Side-chain changes in a minibinder against bleomycin resistance protein

The site on bleomycin resistance protein posed a problem of mixed chemistry. Its nonpolar residues, including Phe45, Pro82, Ala86 and Leu87, lay among acidic groups such as Glu80, Asp83, Glu133 and Asp134, with the basic Lys30, Arg114 and Arg117 nearby. A binder had to cover greasy surface while accommodating charges of both signs.

Target sequence: MFKMNALVPELIVSDLGQSLRFYCDVLGFKVEYDRAEDKFAFLSFGNSQIMLEQDWHTDSPWRVGPLEPPFGRGMNLSIECPDALALAGALERAGYTLRQAVEERWYRSNDQHRGQRNFLVLDPDGYLLRFAEDLGWR

Starting binder, a helical design of 82 residues: SRVERLKEMLERQASNFDDPELRAEIRAFLAEVESEEVLEALRAQIRQAWRERLGVDGGPVSREEAAARLRERVRALRAAAR

Predicted structure:
């Protein structure tokens, strides 16, 4: 049951096939729909959504300047997942190197602590992804 | 409340399977349960289904099959909690 979020990042990618292998085959994102003629795909991962479009026009209004890897400098996407260790393992088994290994932290909030496990990985174009598992409260 | 926050987290994690029947089963479960112990048991089932989908201890199963397995486990847990 597909509903578009109010905010959906769109990433210009160098090679849509490569990106789809990374996001869908390794990470388990779902293609909600695509337009092959536009080299475009709309992806979801739980409640998170992103759009991918291959960069094949240098004069497109979507391209605000020259693109050279790593793309997306200065931003990151934080994406919730149910098991950060399992996902990190899947990436490593597929031959991807994490930018930051899984770390677990507990933060105080009033009289309770909320826990999180997260790791960082770059997608094929260098977009920074933070996968975060909510460990709940203690 | 802690229970409400845990319920929200569990519903979000279950949504990763993109399965309307699972979502309905989870919502029904969460409406009936207030015990943190039972909610943590649900969480363990969600993590197990996620691990099966990723192929942690064997060949991966499809999202649809993992969701179906999770639905059955949730029904069993729900019945035991009544």
């Amino acid at each position: 049951m597909f509903k578009m979020n109010a905010l959906v990042p769109e990433l210009i990618v160098s090679d849509l096939g490569q990106s789809l292998r990374f996001y869908c085959d390794v990470l388990g994102f779902k293609v909600e729909y695509d337009r092959a003629e536009d080299k475009f795909a709309f992806l979801s991962f739980g409640n998170s959504q992103i759009m991918l479009e291959q960069d094949w026009h240098t004069d497109s209004p979507w391209r605000v300047g020259p693109l050279e890897p790593p793309f997306g400098r200065g931003m990151n996407l934080s994406i919730e997942c149910p098991d950060a260790l399992a996902l990190a393992g899947a990436l490593e088994r597929a031959g991807y190197t994490l930018r930051q290994a899984v770390e677990e932290r507990w933060y105080r909030s009033n009289d309770q602590h909320r826990g999180q496990r997260n790791f960082l990985v770059l997608d094929p174009d260098g977009y920074l992804l933070r996968f975060a598992e909510d460990l709940g409260w203690r | 409340s802690r229970v409400e926050r845990l319920k929200e987290m569990l519903e979000r994690q279950a949504s990763n399977f993109d399965d309307p029947e699972l979502r309905a089963e989870i919502r029904a479960f969460l409406a009936e349960v207030e015990s943190e112990e039972v909610l943590e048991a649900l969480r363990a089932q969600i993590r197990q289904a996620w691990r099966e989908r990723l192929g942690v201890d064997g060949g991966p199963v499809s999202r649809e099959e993992a969701a179906a397995r999770l639905r059955e486990r949730v029904r069993a847990l729900r019945a035991a909690a009544r």

All structures and outcomes described here came from a computational model that judged predicted interfaces, and none was measured. Each variant was made from, and compared with, the best design up to that point, called the template.

1. The first variant combined D18E, L54D and V56I. Binder Asp18 had formed a salt bridge with target Lys30, Leu54 had rested against target Ala86 and Leu87, and Val56 had also touched Ala86. The variant scored below the template, and the model could not place it reliably. A carboxylate facing nonpolar side chains was a plausible liability, although the three changes could not be separated.

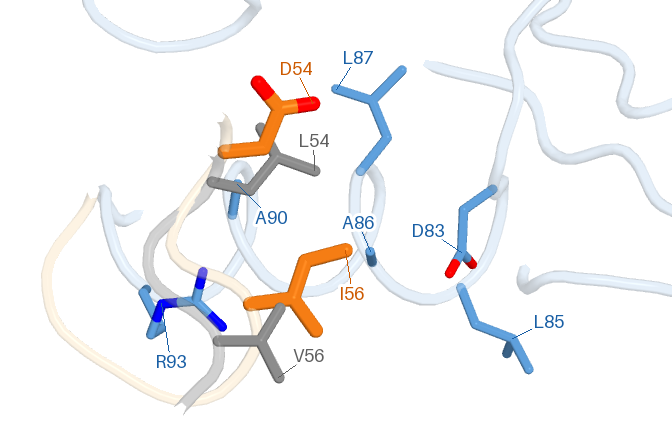
L54D and V56I laid onto the template's pose near target Ala86, Leu87 and Arg93, with old side chains in gray, new ones in orange and target residues in blue. Each close-up shows one of several predicted models, with close polar atoms joined by dashes; the text goes by what most predictions agree on, which may be fewer bonds.

2. R12A and R47Y replaced two binder arginines. Arg12 had paired with target Glu80 and Asp134, and Arg47 with target Asp83 and Glu133. Together the changes were expected to reduce affinity. No dependable binding mode emerged, probably because neither alanine nor tyrosine could offset the negative charge of these acidic pairs.

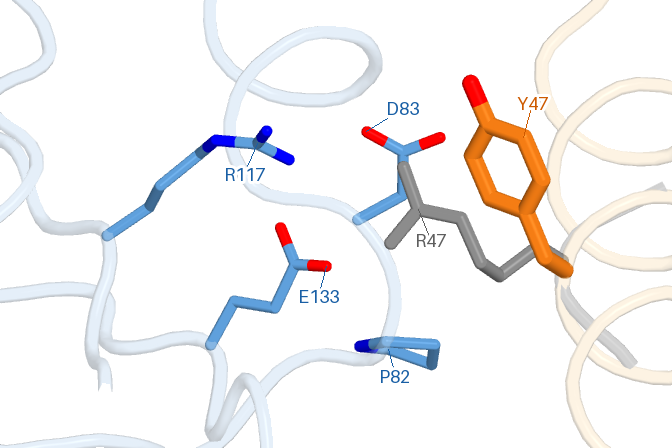
R47Y laid onto the template's pose beside target Pro82, Asp83, Arg117 and Glu133.

3. Next came R12Y, R43I and R53N. Besides the salt bridges of Arg12, the binder had used Arg43 to hydrogen-bond to the target backbone at Asp134 and Leu135, and Arg53 to do so at Gly28. This variant scored below the template, with an uncertain placement. Removing three long, positively charged hydrogen-bond donors may have left too little to orient the binder.

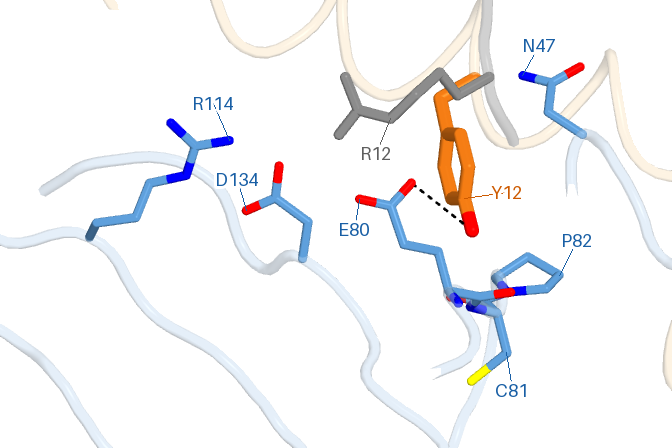
R12Y near target Glu80, Arg114 and Asp134.

4. R5Q, S15Q and N16Y all fell in the binder's first helix. Arg5 had lain against target Trp137, Ser15 had only grazed target Gly46 and Asn47, and Asn16 had touched Gly46 and Pro82. The variant scored above the template and replaced it. Gln5 stayed against Trp137, while Gln15 reached Gly46 and hydrogen-bonded to Asn47. Tyr16 spread over target Phe45, Gly46, Cys81 and Pro82 and bonded to the Glu80 backbone. The larger side chains at 15 and 16 probably covered more of the site, although binder Gln13 lost touch with Pro82.

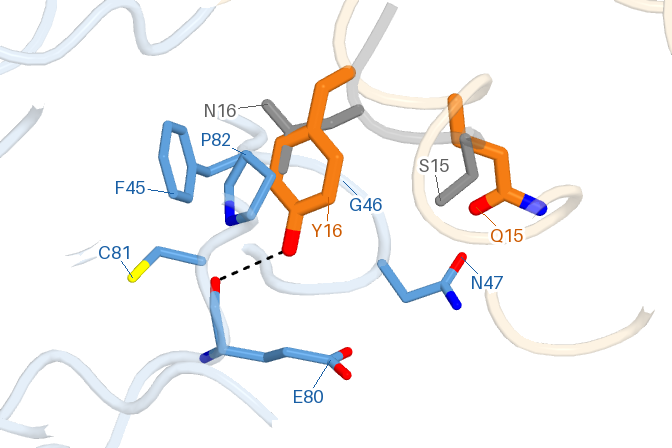
N16Y and S15Q beside target Phe45, Gly46, Asn47, Glu80 and Pro82.

5. D18E was paired with L54R, altering the binder's salt bridge to target Lys30 and its contact with target Ala86 and Leu87. A large loss of affinity was expected, and the pose was unreliable. Both charges had now fared poorly at position 54, consistent with a need for a nonpolar residue, but D18E had accompanied each and could have shared the blame.

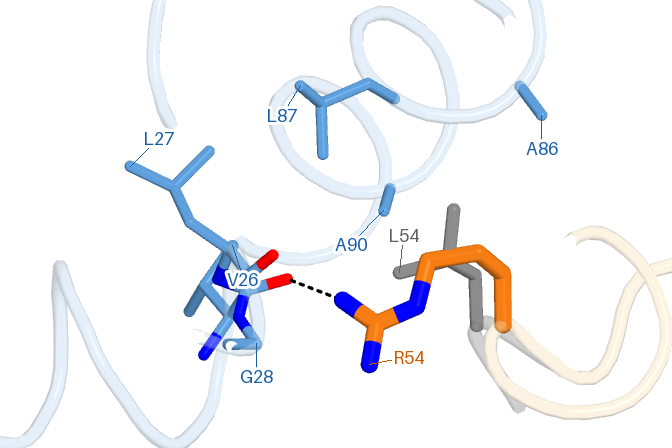
L54R near target Leu27, Ala86, Leu87 and Ala90.

6. This variant carried Q15E, Y16W and R47D. Binder Gln15 had bonded to target Asn47, Tyr16 had covered the patch around Phe45 and Pro82, and Arg47 had bridged Asp83 and Glu133. It scored below the template. Glu15 made only marginal contact, and Trp16 covered the patch but lacked the backbone hydrogen bond. Asp47 faced the like charge of target Asp83, and this exchange of attraction for repulsion was the likeliest cause.

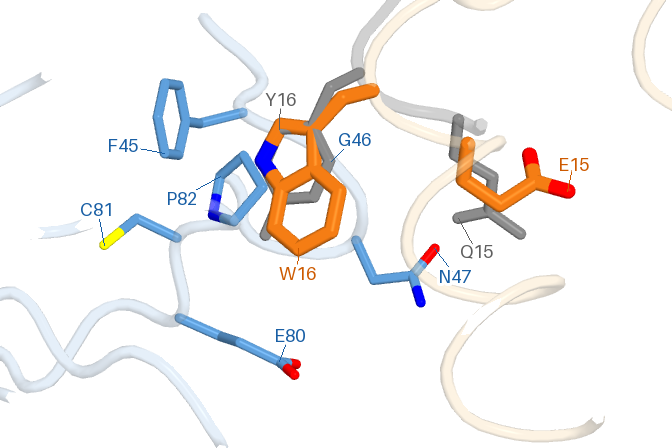
Y16W and Q15E beside target Phe45, Gly46, Asn47, Glu80 and Pro82.

7. Y16H and L54I changed the binder ring lying over target Phe45 and Pro82 and the leucine touching target Ala86 and Leu87. The pair scored far above the template and was carried forward. His16 retained Phe45, Gly46 and Pro82, while Ile54 touched only Ala86. Elsewhere in the binder, Gln13 regained Pro82, Gln15 lay against Asn47 and Trp50 reached Leu87. The new residues may have let their neighbours settle more closely, but since both lost contacts themselves, the size of the gain was not well explained.

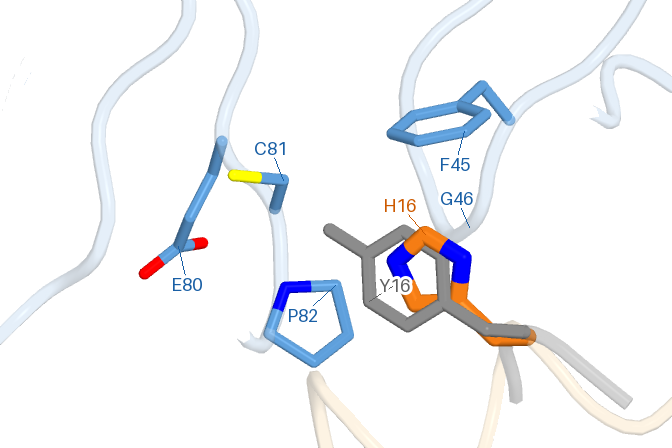
Y16H beside target Phe45, Gly46, Glu80 and Pro82.

8. In M9V, Q15K and R51N, the outgoing binder residues had respectively touched target Asp134, lain against Gly46 and Asn47, and formed a salt bridge with Asp83. The combination was expected to reduce affinity. Val9 kept its contact and Lys15 added a hydrogen bond to Asn47, but Asn51 offered Asp83 only a neutral hydrogen bond. The lost charge pairing may have outweighed the new bonds.

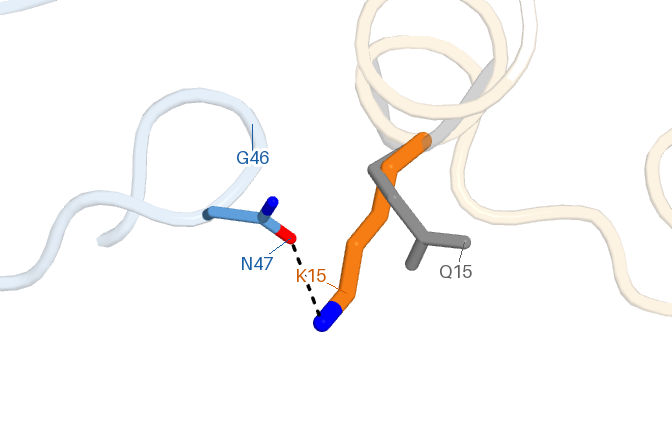
Q15K beside target Gly46 and Asn47.

9. Q5R and H16Y restored earlier binder residues where Gln5 had touched target Trp137 and His16 had touched Phe45, Gly46 and Pro82. The result scored far below the template. Arg5 still lay against Trp137, and Tyr16 recovered Cys81 and the Glu80 backbone bond. However, binder Gln13 and Gln15 lost their close contacts with target Pro82 and Asn47, and binder Arg63 lost a hydrogen bond to the Phe29 backbone. In this setting the larger ring may have displaced its neighbours.

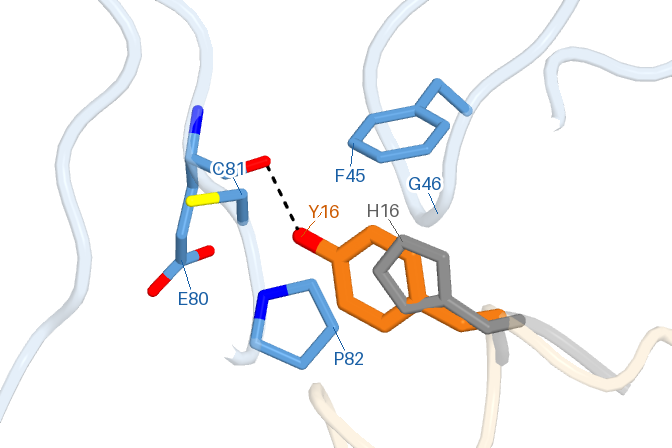
H16Y beside target Phe45, Gly46, Glu80, Cys81 and Pro82.

10. Q5R, M9D and I54G replaced binder residues that had contacted target Trp137, Asp134 and Ala86, respectively. Affinity was expected to fall sharply, and the model found no convincing arrangement of the chains. Asp9 would have put one acid next to another, while Gly54 removed a nonpolar side chain and could have loosened its helix.

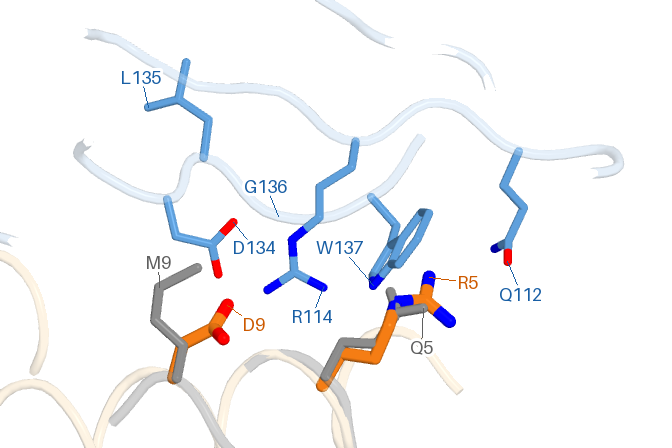
M9D and Q5R near target Arg114, Asp134 and Trp137.

11. Q13D, H16F and W50L all bordered target Pro82. Binder Gln13 had touched it, His16 had also reached Phe45 and Gly46, and Trp50 had spanned Phe45, Pro82, Asp83 and Leu87. The variant scored far below the template. Phe16 kept the histidine's partners, but Asp13 had almost withdrawn from Pro82, and Leu50 touched that residue alone. Leucine was probably too small to replace the broad ring, and the added acid may also have suited this acidic site poorly.

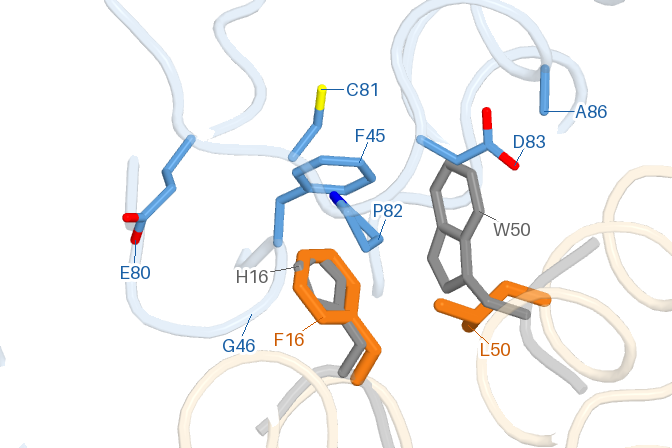
H16F and W50L beside target Phe45, Pro82, Asp83 and Ala86.

12. Q5M and R12Y altered the binder's contact with target Trp137 and its salt bridges to target Glu80 and Asp134. They were expected to reduce affinity greatly. Met5 remained against Trp137, and Tyr12 lay against Asn47 and Glu80 without pairing with either acid. New hydrogen bonds from binder Arg2, His16 and Arg53 apparently did not make up for the missing charge.

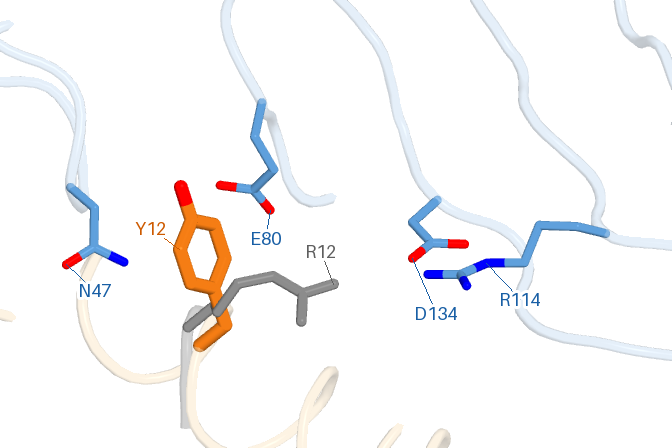
R12Y beside target Asn47, Glu80, Arg114 and Asp134.

13. Q5R, H16Y and W50F were made together. Binder Gln5 had touched target Trp137, while His16 and Trp50 had shared target Phe45 and Pro82. This combination was expected to enhance affinity and became the template. Arg5 added a hydrogen bond to target Gln112, and Phe50 kept the tryptophan's partners while gaining Ala86. Tyr16 now bonded to the backbone of Gly28 rather than Glu80, and binder Ile54 moved from Ala86 to Leu87. Because variant 9 differed only in retaining Trp50, W50F accounted for the reversal in this background. The smaller ring probably left room for tyrosine to adopt its new position.

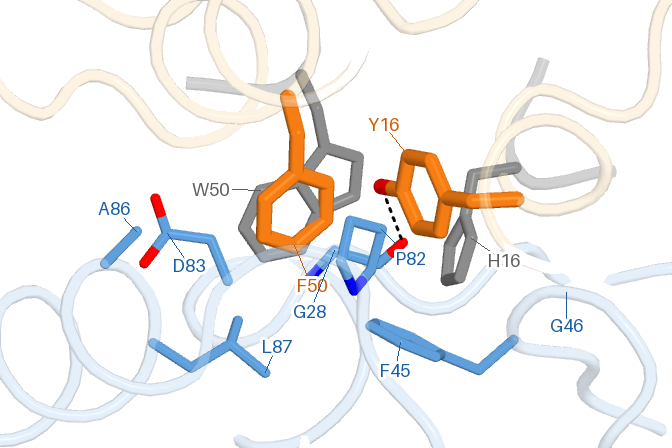
W50F and H16Y beside target Gly28, Phe45, Pro82, Ala86 and Leu87.

14. F50L, I54G and V56A shortened three binder side chains. Phe50 had covered the target from Phe45 to Leu87, with Ile54 against Leu87 and Val56 against Ala86. The variant scored far below the template and could not be positioned with confidence. Too much of the nonpolar contact surface had probably been removed.

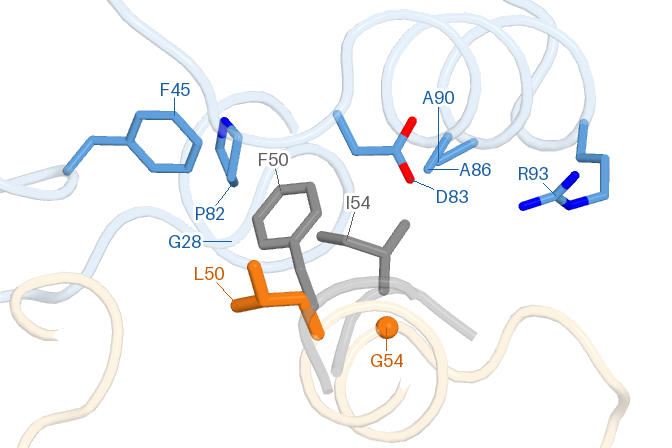
F50L and I54G near target Phe45, Pro82, Ala86 and Ala90.

15. R53H and R63W replaced two binder arginines near target Gly28. Arg53 had only brushed Cys24 and Gly28, whereas Arg63 had bonded to the Gly28 and Phe29 backbone and lain along Lys30. A large reduction in affinity was expected. His53 remained peripheral, and Trp63 held Gly28 but lost Phe29 and Lys30. Binder Tyr16 also switched its hydrogen bond back to target Glu80. A rigid indole probably could not reproduce the multiple hydrogen bonds of arginine.

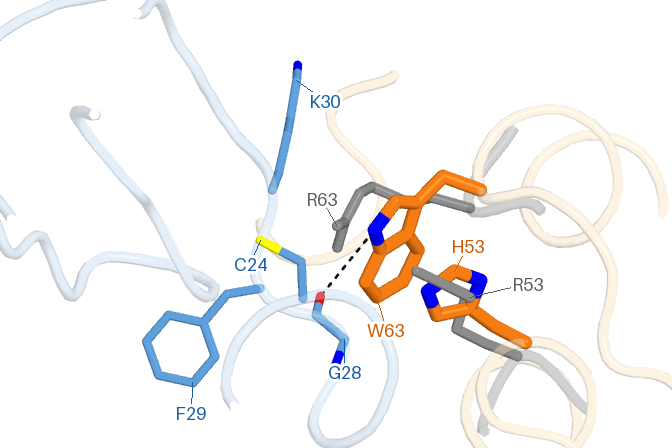
R63W and R53H beside target Cys24, Gly28, Phe29 and Lys30.

16. Y16F, V56W and R63Y changed two binder residues that had bonded to the target backbone at Gly28, along with the valine touching target Ala86. The variant scored below the template. Trp56 extended over Ala86, Gly89, Ala90 and Arg93, but Phe16 lacked the bonding hydroxyl, and Tyr63 kept Gly28 and Lys30 while losing Phe29. Binder Arg47 also lost its salt bridge to Asp83. The added surface apparently did not repay these polar losses.

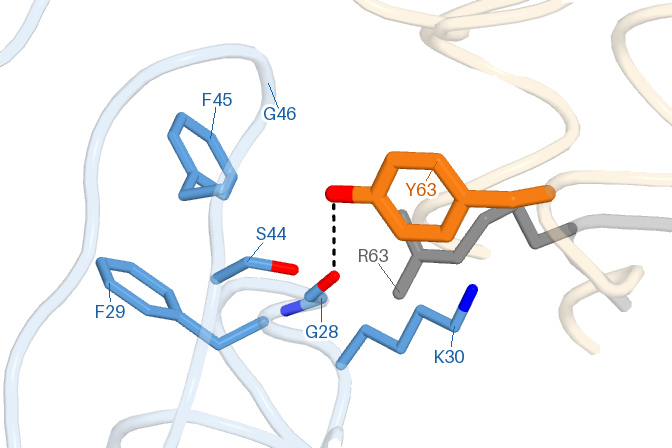
R63Y beside target Gly28, Phe29 and Lys30.

17. R12M and F50Y altered the binder's salt bridges to target Glu80 and Asp134 and its ring over the nonpolar patch. The pair scored far below the template. Met12 touched only target Asn47, and Tyr50 retained Phe45, Pro82 and Asp83 but lost Ala86 and Leu87. Both the missing charge and a hydroxyl in nonpolar surroundings could have contributed.

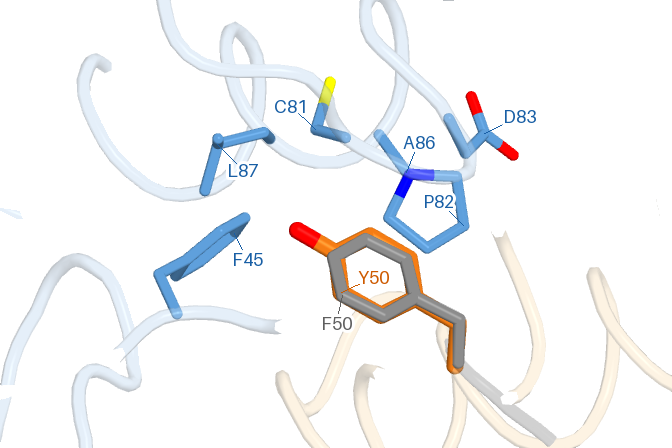
F50Y beside target Phe45, Pro82, Asp83, Ala86 and Leu87.

Variant 13 was the best design overall. It differed from the starting binder by S15Q, N16Y, W50F and L54I, scored far above it and had a confidently predicted interface.

Final binder sequence: SRVERLKEMLERQAQYFDDPELRAEIRAFLAEVESEEVLEALRAQIRQAFRERIGVDGGPVSREEAAARLRERVRALRAAAR

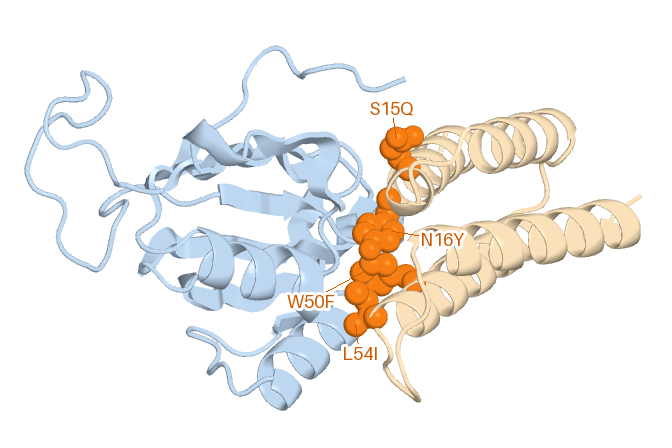
The whole final complex, with the target in pale blue, the binder in pale orange and side chains that differ from the start as orange spheres.

For this target, the predictions favored a nonpolar centre surrounded by charge pairs and hydrogen bonds. Binder positions 16 and 50 suited rings chosen to fit together over target Phe45 and Pro82: histidine with tryptophan or, better, tyrosine with phenylalanine. Isoleucine at 54 and valine at 56 continued this surface across target Leu87 and Ala86, and glutamine at 15 reached target Asn47. The favored binder kept Arg12 against target Glu80 and Asp134, Arg47 against Asp83 and Glu133, Arg51 against Asp83 and Asp18 against Lys30, with Arg43 and Arg63 bonding to the target backbone. The predictions disfavored replacing those arginines, adding acids beside target Asp83 or Asp134, putting a charge or glycine at 54, and using leucine or tyrosine at 50. Since every variant carried several changes, most of these preferences were inferred from combinations.